The target is thioredoxin from Bacillales, a member of a family of small redox proteins. The site is a mostly helical surface, with a hydrophobic patch bordered by charged and polar residues.

Target sequence: METWTREQWETVMHDSSKALFYLYTPICGTCMVASKMMEVIHAMRKSIPMGKADLNYIEDLAVDYQIESVPCLLIAEDGVIKEKIYAFQSVPHLLEKIG

Starting nanobody: QVQLQESGGGLVQAGGSLRLSCAASGRTSGITDMGWFRQAPGTEREFVAAIDVLDGSTYYADSVKGRFTISIDKAKNTVYLQMNSLKPEDTAVYYCAAFEQEGGGIYEEYWGQGTQVTVSS

Folding the sequences together gives this model.
């Protein structure tokens, strides 16, 4: 899964009917499982643009998007944020949310 | 290791019903979710339905809500997919999947070999 800058995310979000942005930090314990779930989803849904970022390197996005914690999955549709997910739970749960 | 055995696929007319079964065997204690995915030729594998094996929460793709029902027999580690009001668009190979989560960041997925469902108009 490709690492994106904020500018890359915002370009992809505005240019795509659906896009995902996965936010994590290296020291986040729950991010280990979340990252594996995202790799599974990335392998299944290759048609959806997906990227990731270490939130420590895009703190302005964290403030502007009001990101409360990591892991966080942003789901965008038609250039707007549809959902921010913090409780990943399971791959099937995430797939239901993604649509 | 977890082994998944699907059954119940076949040919059916539009409007008909089928029931798929998937039995999990082996080291099943770590499985948190079981469910179904499908793939038609030239498409990506698509989520269909899943169930949390502990609390019974169910998840469905929008395309199957109201038509498909997933259930579990915990004693047999077997999930069922009741497919009603079938449409030609439901034609695909249906794969059973199981998802395992363990401490220490462990996450594993297991897949069956697939069963063909064909819905004729």
């Amino acid at each position: 899964m490709e690492t994106w800058t904020r500018e890359q995310w915002e370009t992809v979000m505005h240019d795509s009917s659906k896009a995902l942005f996965y936010l994590y930090t290296p020291i986040c314990g729950t991010c280990m499982v979340a990252s594996k779930m995202m790799e599974v989803i990335h392998a299944m849904r290759k048609s959806i643009p997906m990227g990731k970022a270490d939130l420590n390197y895009i703190e302005d996005l964290a403030v502007d998007y009001q990101i409360e914690s990591v892991p966080c999955l942003l789901i965008a549709e038609d250039g707007v944020i549809k959902e921010k997910i913090y409780a990943f739970q399971s791959v099937p749960h995430l797939l239901e949310k993604i649509g | 290791q977890v082994q998944l055995q699907e059954s119940g696929g076949g040919l059916v007319q539009a409007g008909g019903s089928l029931r798929l079964s998937c039995a999990a065997s082996g080291r099943t204690s770590g499985i948190t979710d079981m469910g179904w995915f499908r793939q038609a030729p030239g498409t990506e594998r698509e989520f269909v339905a899943a169930i949390d094996v502990l609390d019974g929460s169910t998840y469905y793709a929008d395309s199957v809500k109201g038509r498909f029902t997933i259930s579990i027999d915990k004693a047999k580690n077997t999930v069922y997919l009741q497919m009603n009001s079938l449409k030609p668009e439901d034609t695909a190979v249906y794969y059973c999947a199981a998802f395992e989560q363990e401490g220490g960041g462990i996450y594993e997925e297991y897949w069956g070999q697939g069963t063909q469902v064909t819905v004729s108009s």

Residues are numbered sequentially along each chain, not by an antibody scheme. Every structure and outcome here is a computed prediction, with no laboratory measurement behind it. Changes are always to the binder, and each step starts from the baseline, the best design so far.

## Step 1: Two tyrosines

Binder Tyr59 in CDR2 rests on target Pro92, His93 and Glu96, while Tyr107 in CDR3 lies against target Lys36, Met37, Val40 and Val91. What does Tyr59→Val + Tyr107→Lys do?

Predicted affinity is far lower, and no reliable pose emerges. Valine probably covers too little surface, and lysine brings charge to a largely hydrophobic patch.

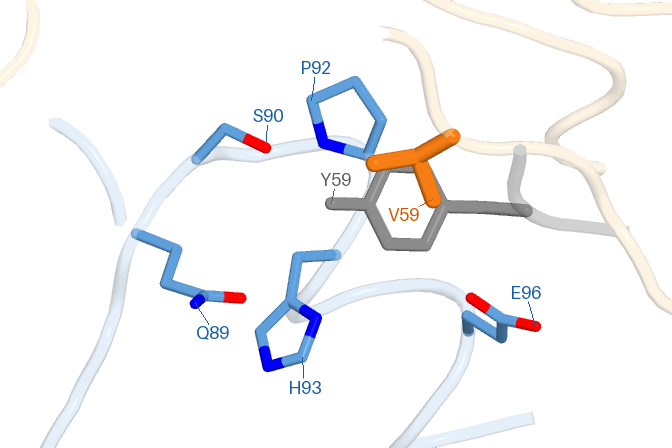
Tyr59→Val beside target Pro92, His93 and Glu96, with the old side chain gray, the new one orange and target residues blue. Only one of the repeated predictions is pictured each time, with dashes for its possible hydrogen bonds; only those that persist from model to model count as bonds in the text.

## Step 2: Around target Pro92

Binder Asp33 touches target Pro92, Phe99 covers target Val91 and Pro92, and Gln101 hydrogen-bonds to the backbone of target Gln89. How does Asp33→Thr + Phe99→Leu + Gln101→Arg fare?

The variant has much lower predicted affinity and cannot be placed with confidence. Altering neighboring contacts together may spoil the fit around the proline.

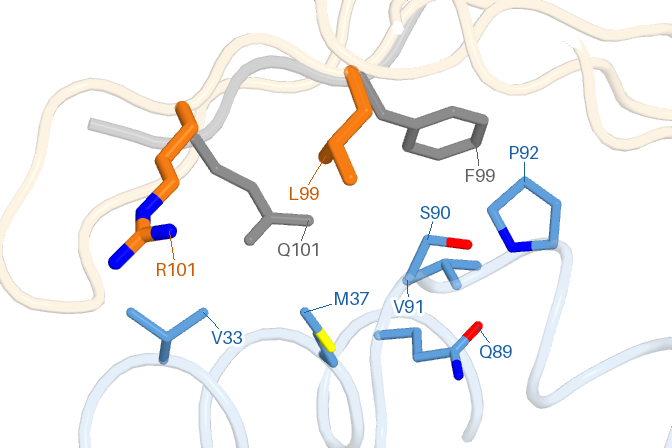
Phe99→Leu + Gln101→Arg overlaid on the earlier pose, near target Gln89, Val91 and Pro92.

## Step 3: A hydroxyl and two charges

Binder Tyr59 lies over target Pro92, His93 and Glu96, the Gly105 backbone hydrogen-bonds to target Lys36, and Glu109 meets target Val40. What follows from Tyr59→Phe + Gly105→Asp + Glu109→Leu?

Predicted affinity ends up far lower. The pose is uncertain, so contacts offer no explanation, though the missing hydroxyl or lost glycine flexibility could matter.

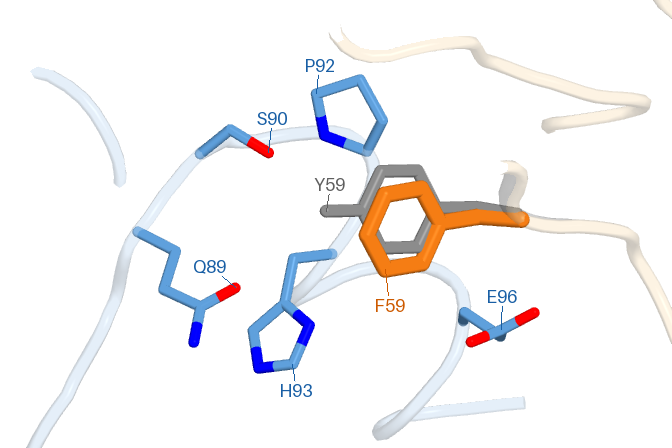
Tyr59→Phe overlaid on the earlier pose, beside target Pro92, His93 and Glu96.

## Step 4: Proline and charged side chains

Binder Thr58 grazes target Glu96, Tyr59 covers the surface around target Pro92, and Tyr107 covers the patch around target Met37. What happens with Thr58→Pro + Tyr59→Arg + Tyr107→Glu?

The result is much lower predicted affinity, without a dependable pose. Proline may distort the CDR2 strand, and charged side chains are probably poor substitutes for the packed rings.

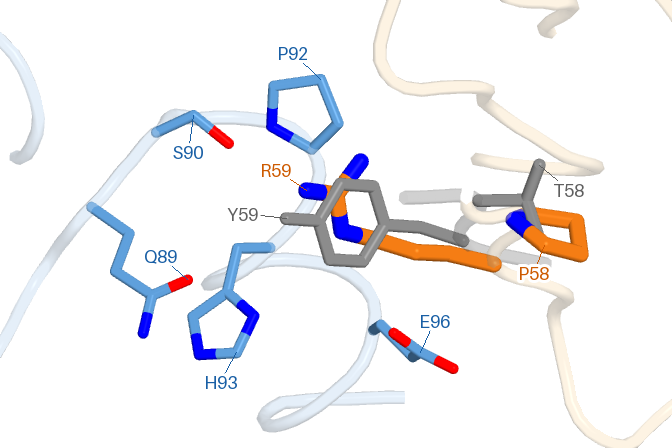
Thr58→Pro + Tyr59→Arg near target Pro92, His93 and Glu96.

## Step 5: CDR1 and position 109

Binder Thr32 and Met34 make no consistent target contact, and Glu109 sits against target Val40. What is the effect of Thr32→Lys + Met34→Arg + Glu109→Leu?

Predicted affinity is higher, and all three changes enter the baseline. Leu109 packs against target Met44, Lys32 brushes target Gln89 and Ser90, and Arg34 has no steady partner. The hydrogen bonds from binder Gln101 and Gly105 disappear, as does binder Glu44's packing against target Arg45. Leucine plausibly suits this nonpolar spot better than glutamate, but it also appears in step 3 and cannot take sole credit.

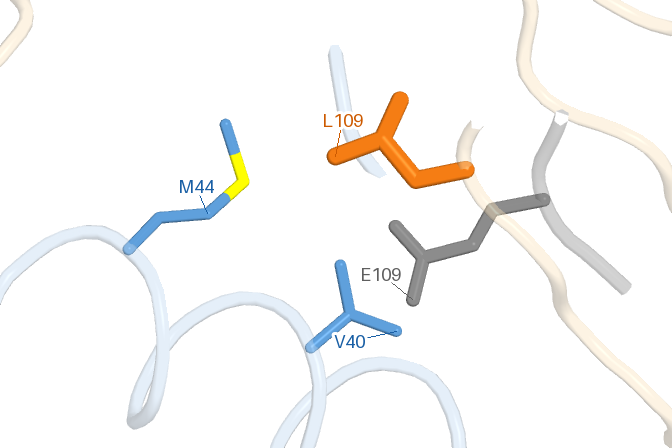
Glu109→Leu beside target Val40 and Met44.

## Step 6: Neutral polar replacements

With binder Asp33 against target Pro92 and Leu109 against target Met44, how does Asp33→Thr + Leu109→Gln compare?

It is far lower in predicted affinity, and its placement is unreliable. Glutamine may be too polar for the methionine contact, or branched threonine may fit poorly beside the proline.

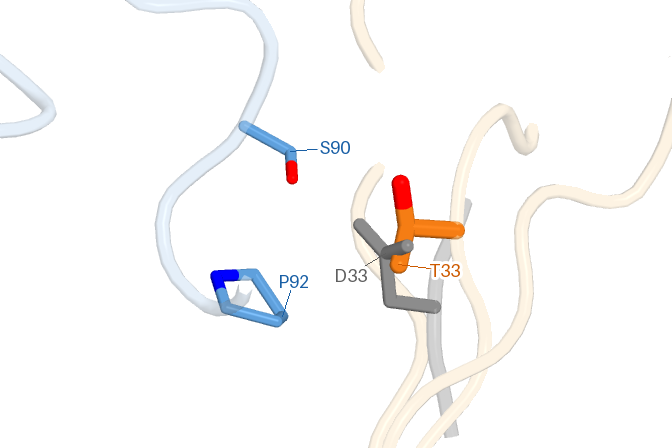
Asp33→Thr near target Ser90 and Pro92.

## Step 7: Smaller side chains

Binder Asp33 and Phe99 share target Pro92, Phe99 also reaches target Val91, and Leu109 meets target Met44. What comes of Asp33→Gly + Phe99→Leu + Leu109→Pro?

Predicted affinity is much lower, with no convincing pose. Each change removes side-chain bulk, and glycine and proline may also reshape the backbone.

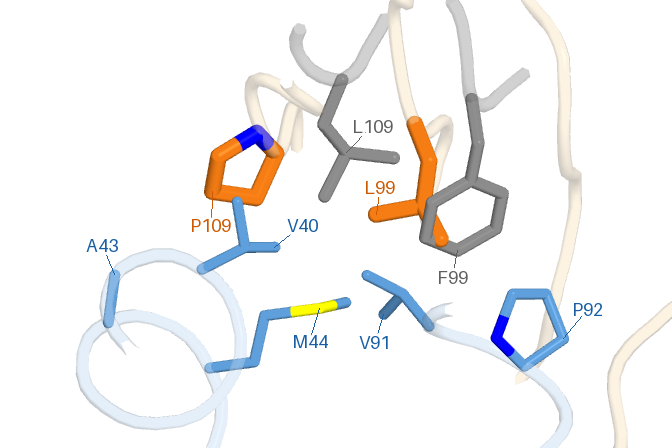
Phe99→Leu + Leu109→Pro near target Met44, Val91 and Pro92.

## Step 8: Redistributing rings

Binder Asp33, Tyr59 and Phe99 converge on target Pro92 from the three CDRs. Where does Asp33→Phe + Tyr59→Pro + Phe99→Gly lead?

It leads to far lower predicted affinity and an uncertain pose. Aromatic rings often pack well against proline, and a new ring at binder position 33 apparently cannot replace the two removed.

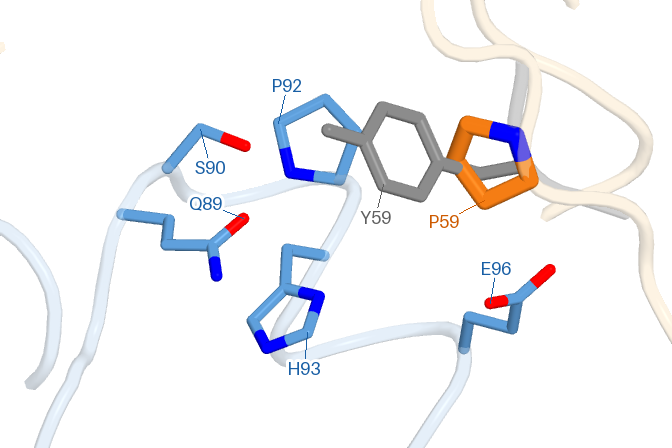
Tyr59→Pro overlaid on the earlier pose, near target Pro92, His93 and Glu96.

## Step 9: Histidine and asparagine

Binder Tyr59 spans target Pro92, His93 and Glu96, while Leu109 contacts target Met44. What does Tyr59→His + Leu109→Asn bring?

Predicted affinity comes out much lower, and the binder finds no clear position. Both replacements are smaller and more polar, which probably weakens packing.

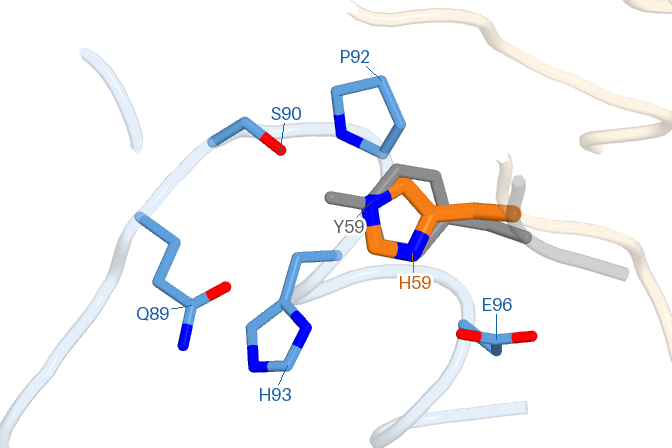
Tyr59→His beside target Pro92, His93 and Glu96.

## Step 10: Aliphatic replacements

Binder Asp33 touches target Pro92, and Phe99 touches target Val91 and Pro92. How does the design respond to Asp33→Val + Phe99→Leu?

Its predicted affinity is far lower, with no trustworthy pose. Hydrophobicity alone seems insufficient here. Phe99→Leu has accompanied an Asp33 change each time, so their effects cannot be separated.

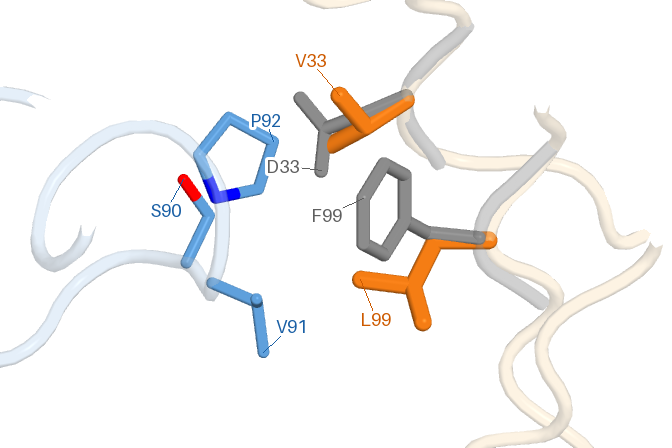
Asp33→Val + Phe99→Leu overlaid on the earlier pose, near target Ser90, Val91 and Pro92.

## Step 11: Tyrosine placement in CDR3

Binder Thr58 and Gly104 lightly touch target Glu96 and Met32 respectively, while Tyr107 packs against target Met37, Val40 and Val91. What results from Thr58→Ile + Gly104→Tyr + Tyr107→Asn?

Predicted affinity is much lower. Tyr104 gains packing against target Met32 and a backbone hydrogen bond to target Lys36, and Ile58 stays marginal, but Asn107 has no stable contact. Uncovering the hydrophobic patch probably outweighs the gains.

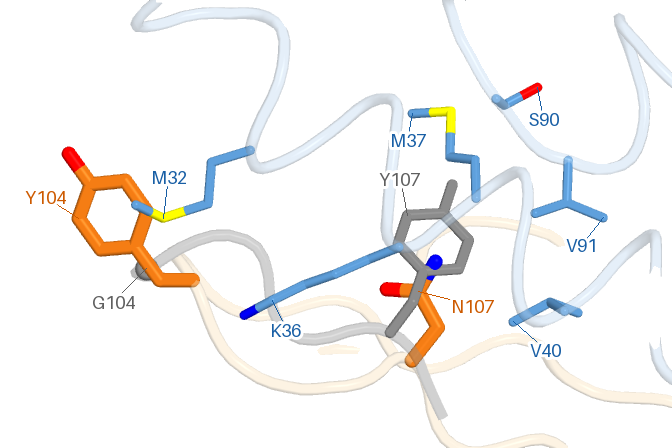
Gly104→Tyr + Tyr107→Asn near target Met32, Lys36, Met37, Val40 and Val91.

## Step 12: Two CDR3 glycines

Binder Gly104 only skims target Met32, and Gly105 skims target Val33 and Lys36. What does Gly104→Pro + Gly105→Thr do?

The pair gives higher predicted affinity and joins the baseline. Pro104 rests on target Met32 and forms a backbone-to-backbone hydrogen bond with target Val33, while Thr105 grazes target Met32 and Lys36. Binder Phe99 now reaches target Met44, and Gln101 meets target Val33. Replacing flexible glycines may steady the loop against the helix.

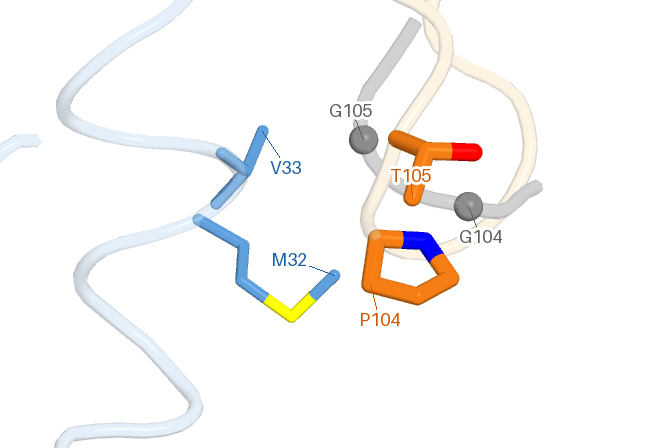
Gly104→Pro + Gly105→Thr beside target Met32 and Val33.

## Step 13: Positions 104 and 107

Binder Pro104 engages target Met32 and Val33. Tyr107 contacts target Lys36, Met37, Val40 and Val91, and hydrogen-bonds to the Val91 backbone. How does Pro104→Thr + Tyr107→Leu fare?

Predicted affinity is higher, so both changes carry forward. Thr104 keeps the backbone bond with target Val33, and Leu107 fits against target Lys36, Met37 and Val91. Hydrogen bonds return from binder Gln101 to target Gln89 and from the Thr105 backbone to target Lys36. Binder Lys32 settles against target Ser90, although Gln101 and Leu109 lose packing. Compact leucine may cover the patch while letting the loop seat better, but neither change is tested alone.

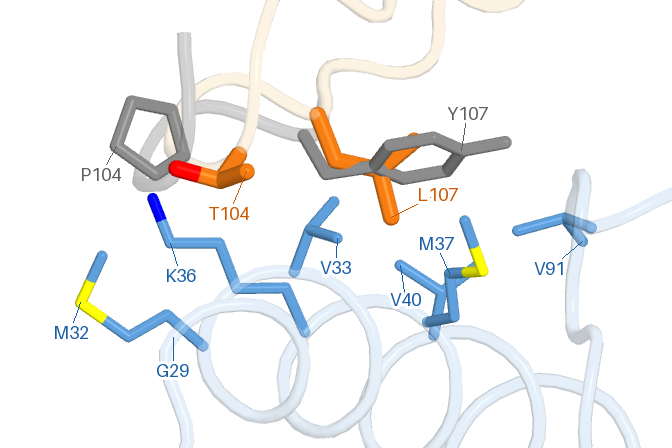
Pro104→Thr + Tyr107→Leu near target Val33, Lys36, Met37 and Val91.

## Step 14: A change in each CDR

Binder Asp33 sits against target Pro92, Thr58 brushes target Glu96, and Leu109 now only grazes target Val40 and Met44. What follows from Asp33→His + Thr58→Ser + Leu109→Ile?

This design has far lower predicted affinity. His33 still meets target Pro92, Ser58 loses contact, and Ile109 packs against target Met44. Binder Ile106 gains packing and Glu44 a salt bridge, but Lys32, Phe47 and Gln101 lose their respective contacts with target Ser90, Pro92 and Gln89. That stretch may matter more, though such mixed shifts do not clearly explain the drop.

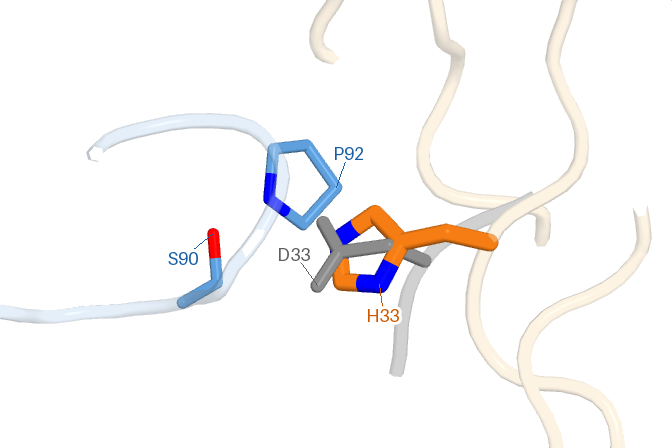
Asp33→His beside target Ser90 and Pro92.

## Step 15: Serine and arginine

Binder Thr105 rests on target Met32 and bonds through its backbone to target Lys36, while Leu107 covers target Lys36, Met37 and Val91. What happens with Thr105→Ser + Leu107→Arg?

Predicted affinity is much lower, and no pose is well supported. Arginine probably sits badly on a hydrophobic patch beside a lysine, and serine lacks threonine's methyl group for packing.

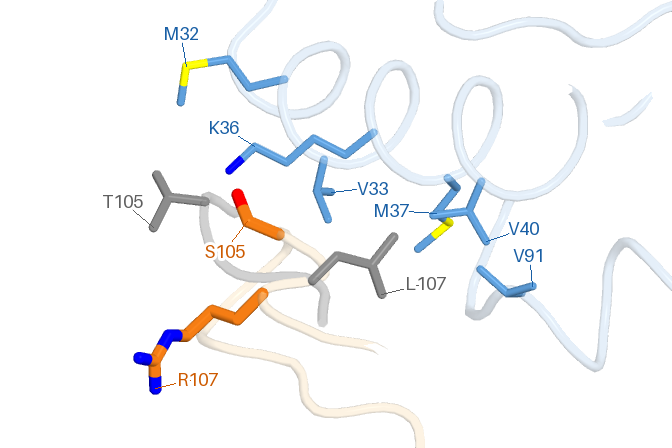
Thr105→Ser + Leu107→Arg overlaid on the earlier pose, near target Met32, Lys36, Met37 and Val91.

## Step 16: Aromatic positions in CDR3

Binder Phe99 covers target Val91 and Pro92, Gln101 bonds to target Gln89, and Leu107 contacts target Lys36, Met37 and Val91. What is the effect of Phe99→Ile + Gln101→Tyr + Leu107→Phe?

Predicted affinity is far lower, and the binder shifts position. Ile99 meets target Met44 and Val91, Tyr101 scarcely reaches that valine, and Phe107 has no steady partner. Binder positions 47 and 99 both lose their packing against target Pro92, a plausible cause. Ring size at position 107 is unlikely to be the whole reason, since tyrosine packs there in earlier designs.

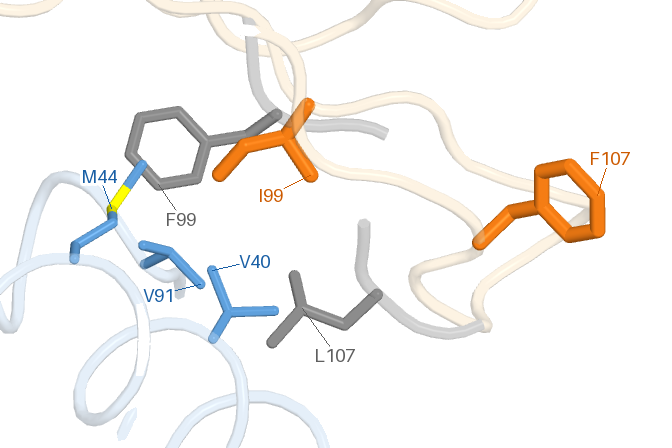
Phe99→Ile + Leu107→Phe with the two binders overlaid, near target Val40, Met44 and Val91.

## Step 17: Removing and adding a hydroxyl

Binder Tyr59 lies on target Pro92, His93 and Glu96, and Gly103 grazes target Val33. How does Tyr59→Phe + Gly103→Ser compare?

It has much lower predicted affinity, although both positions keep their contacts. Binder Glu44 gains a salt bridge to target Arg45, and Leu109 packs against target Met44. However, binder Lys32 loses its packing, and Gln101 and Thr104 lose their hydrogen bonds. Serine may disturb a turn that needs glycine, or the tyrosine hydroxyl may matter in a way the contacts do not show.

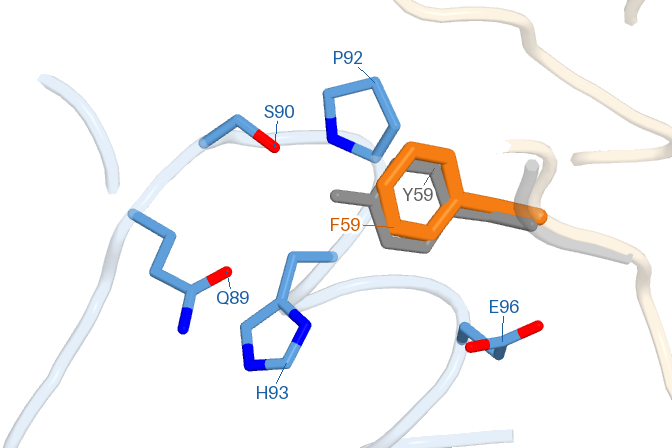
Tyr59→Phe beside target Pro92, His93 and Glu96.

## What the predictions favor

The best design comes from step 13 and has far higher predicted affinity than the start, with a confidently modelled interface. It carries Thr32→Lys + Met34→Arg + Gly104→Thr + Gly105→Thr + Tyr107→Leu + Glu109→Leu.

Final nanobody: QVQLQESGGGLVQAGGSLRLSCAASGRTSGIKDRGWFRQAPGTEREFVAAIDVLDGSTYYADSVKGRFTISIDKAKNTVYLQMNSLKPEDTAVYYCAAFEQEGTTILELYWGQGTQVTVSS

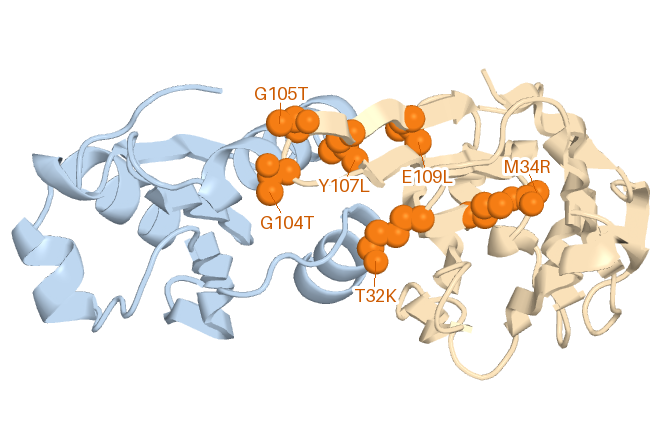
The whole final complex, with the target pale blue, the binder pale orange and side chains that differ from the start as orange spheres.

The predictions favor a binder that surrounds target Pro92, here with Asp33, Phe47, Ala50, Tyr59 and Phe99. The framework extends the hydrophobic cover, with binder Phe37 on target Met44 and Leu95, and Trp111 on the same methionine. The patch at target Met37 and Val91 appears to need a side chain with a nonpolar surface at binder position 107, such as leucine. Leucine also remains at binder position 109, though its contact is slight.

Hydrogen bonds line the rim. The backbones of binder Thr104 and Thr105 engage target Val33 and Lys36, where a loop with fewer glycines seems preferred. Binder Gln101 bonds to target Gln89, the Tyr60 backbone to target Glu96, and binder Glu44 to target Lys46 and Ser47.

The predictions argue against charged or small polar residues at binder position 107, and against replacing binder Asp33, Tyr59 or Phe99. Every variant that does so has far lower predicted affinity, although each carries several changes, so the preferences of individual positions remain inferences.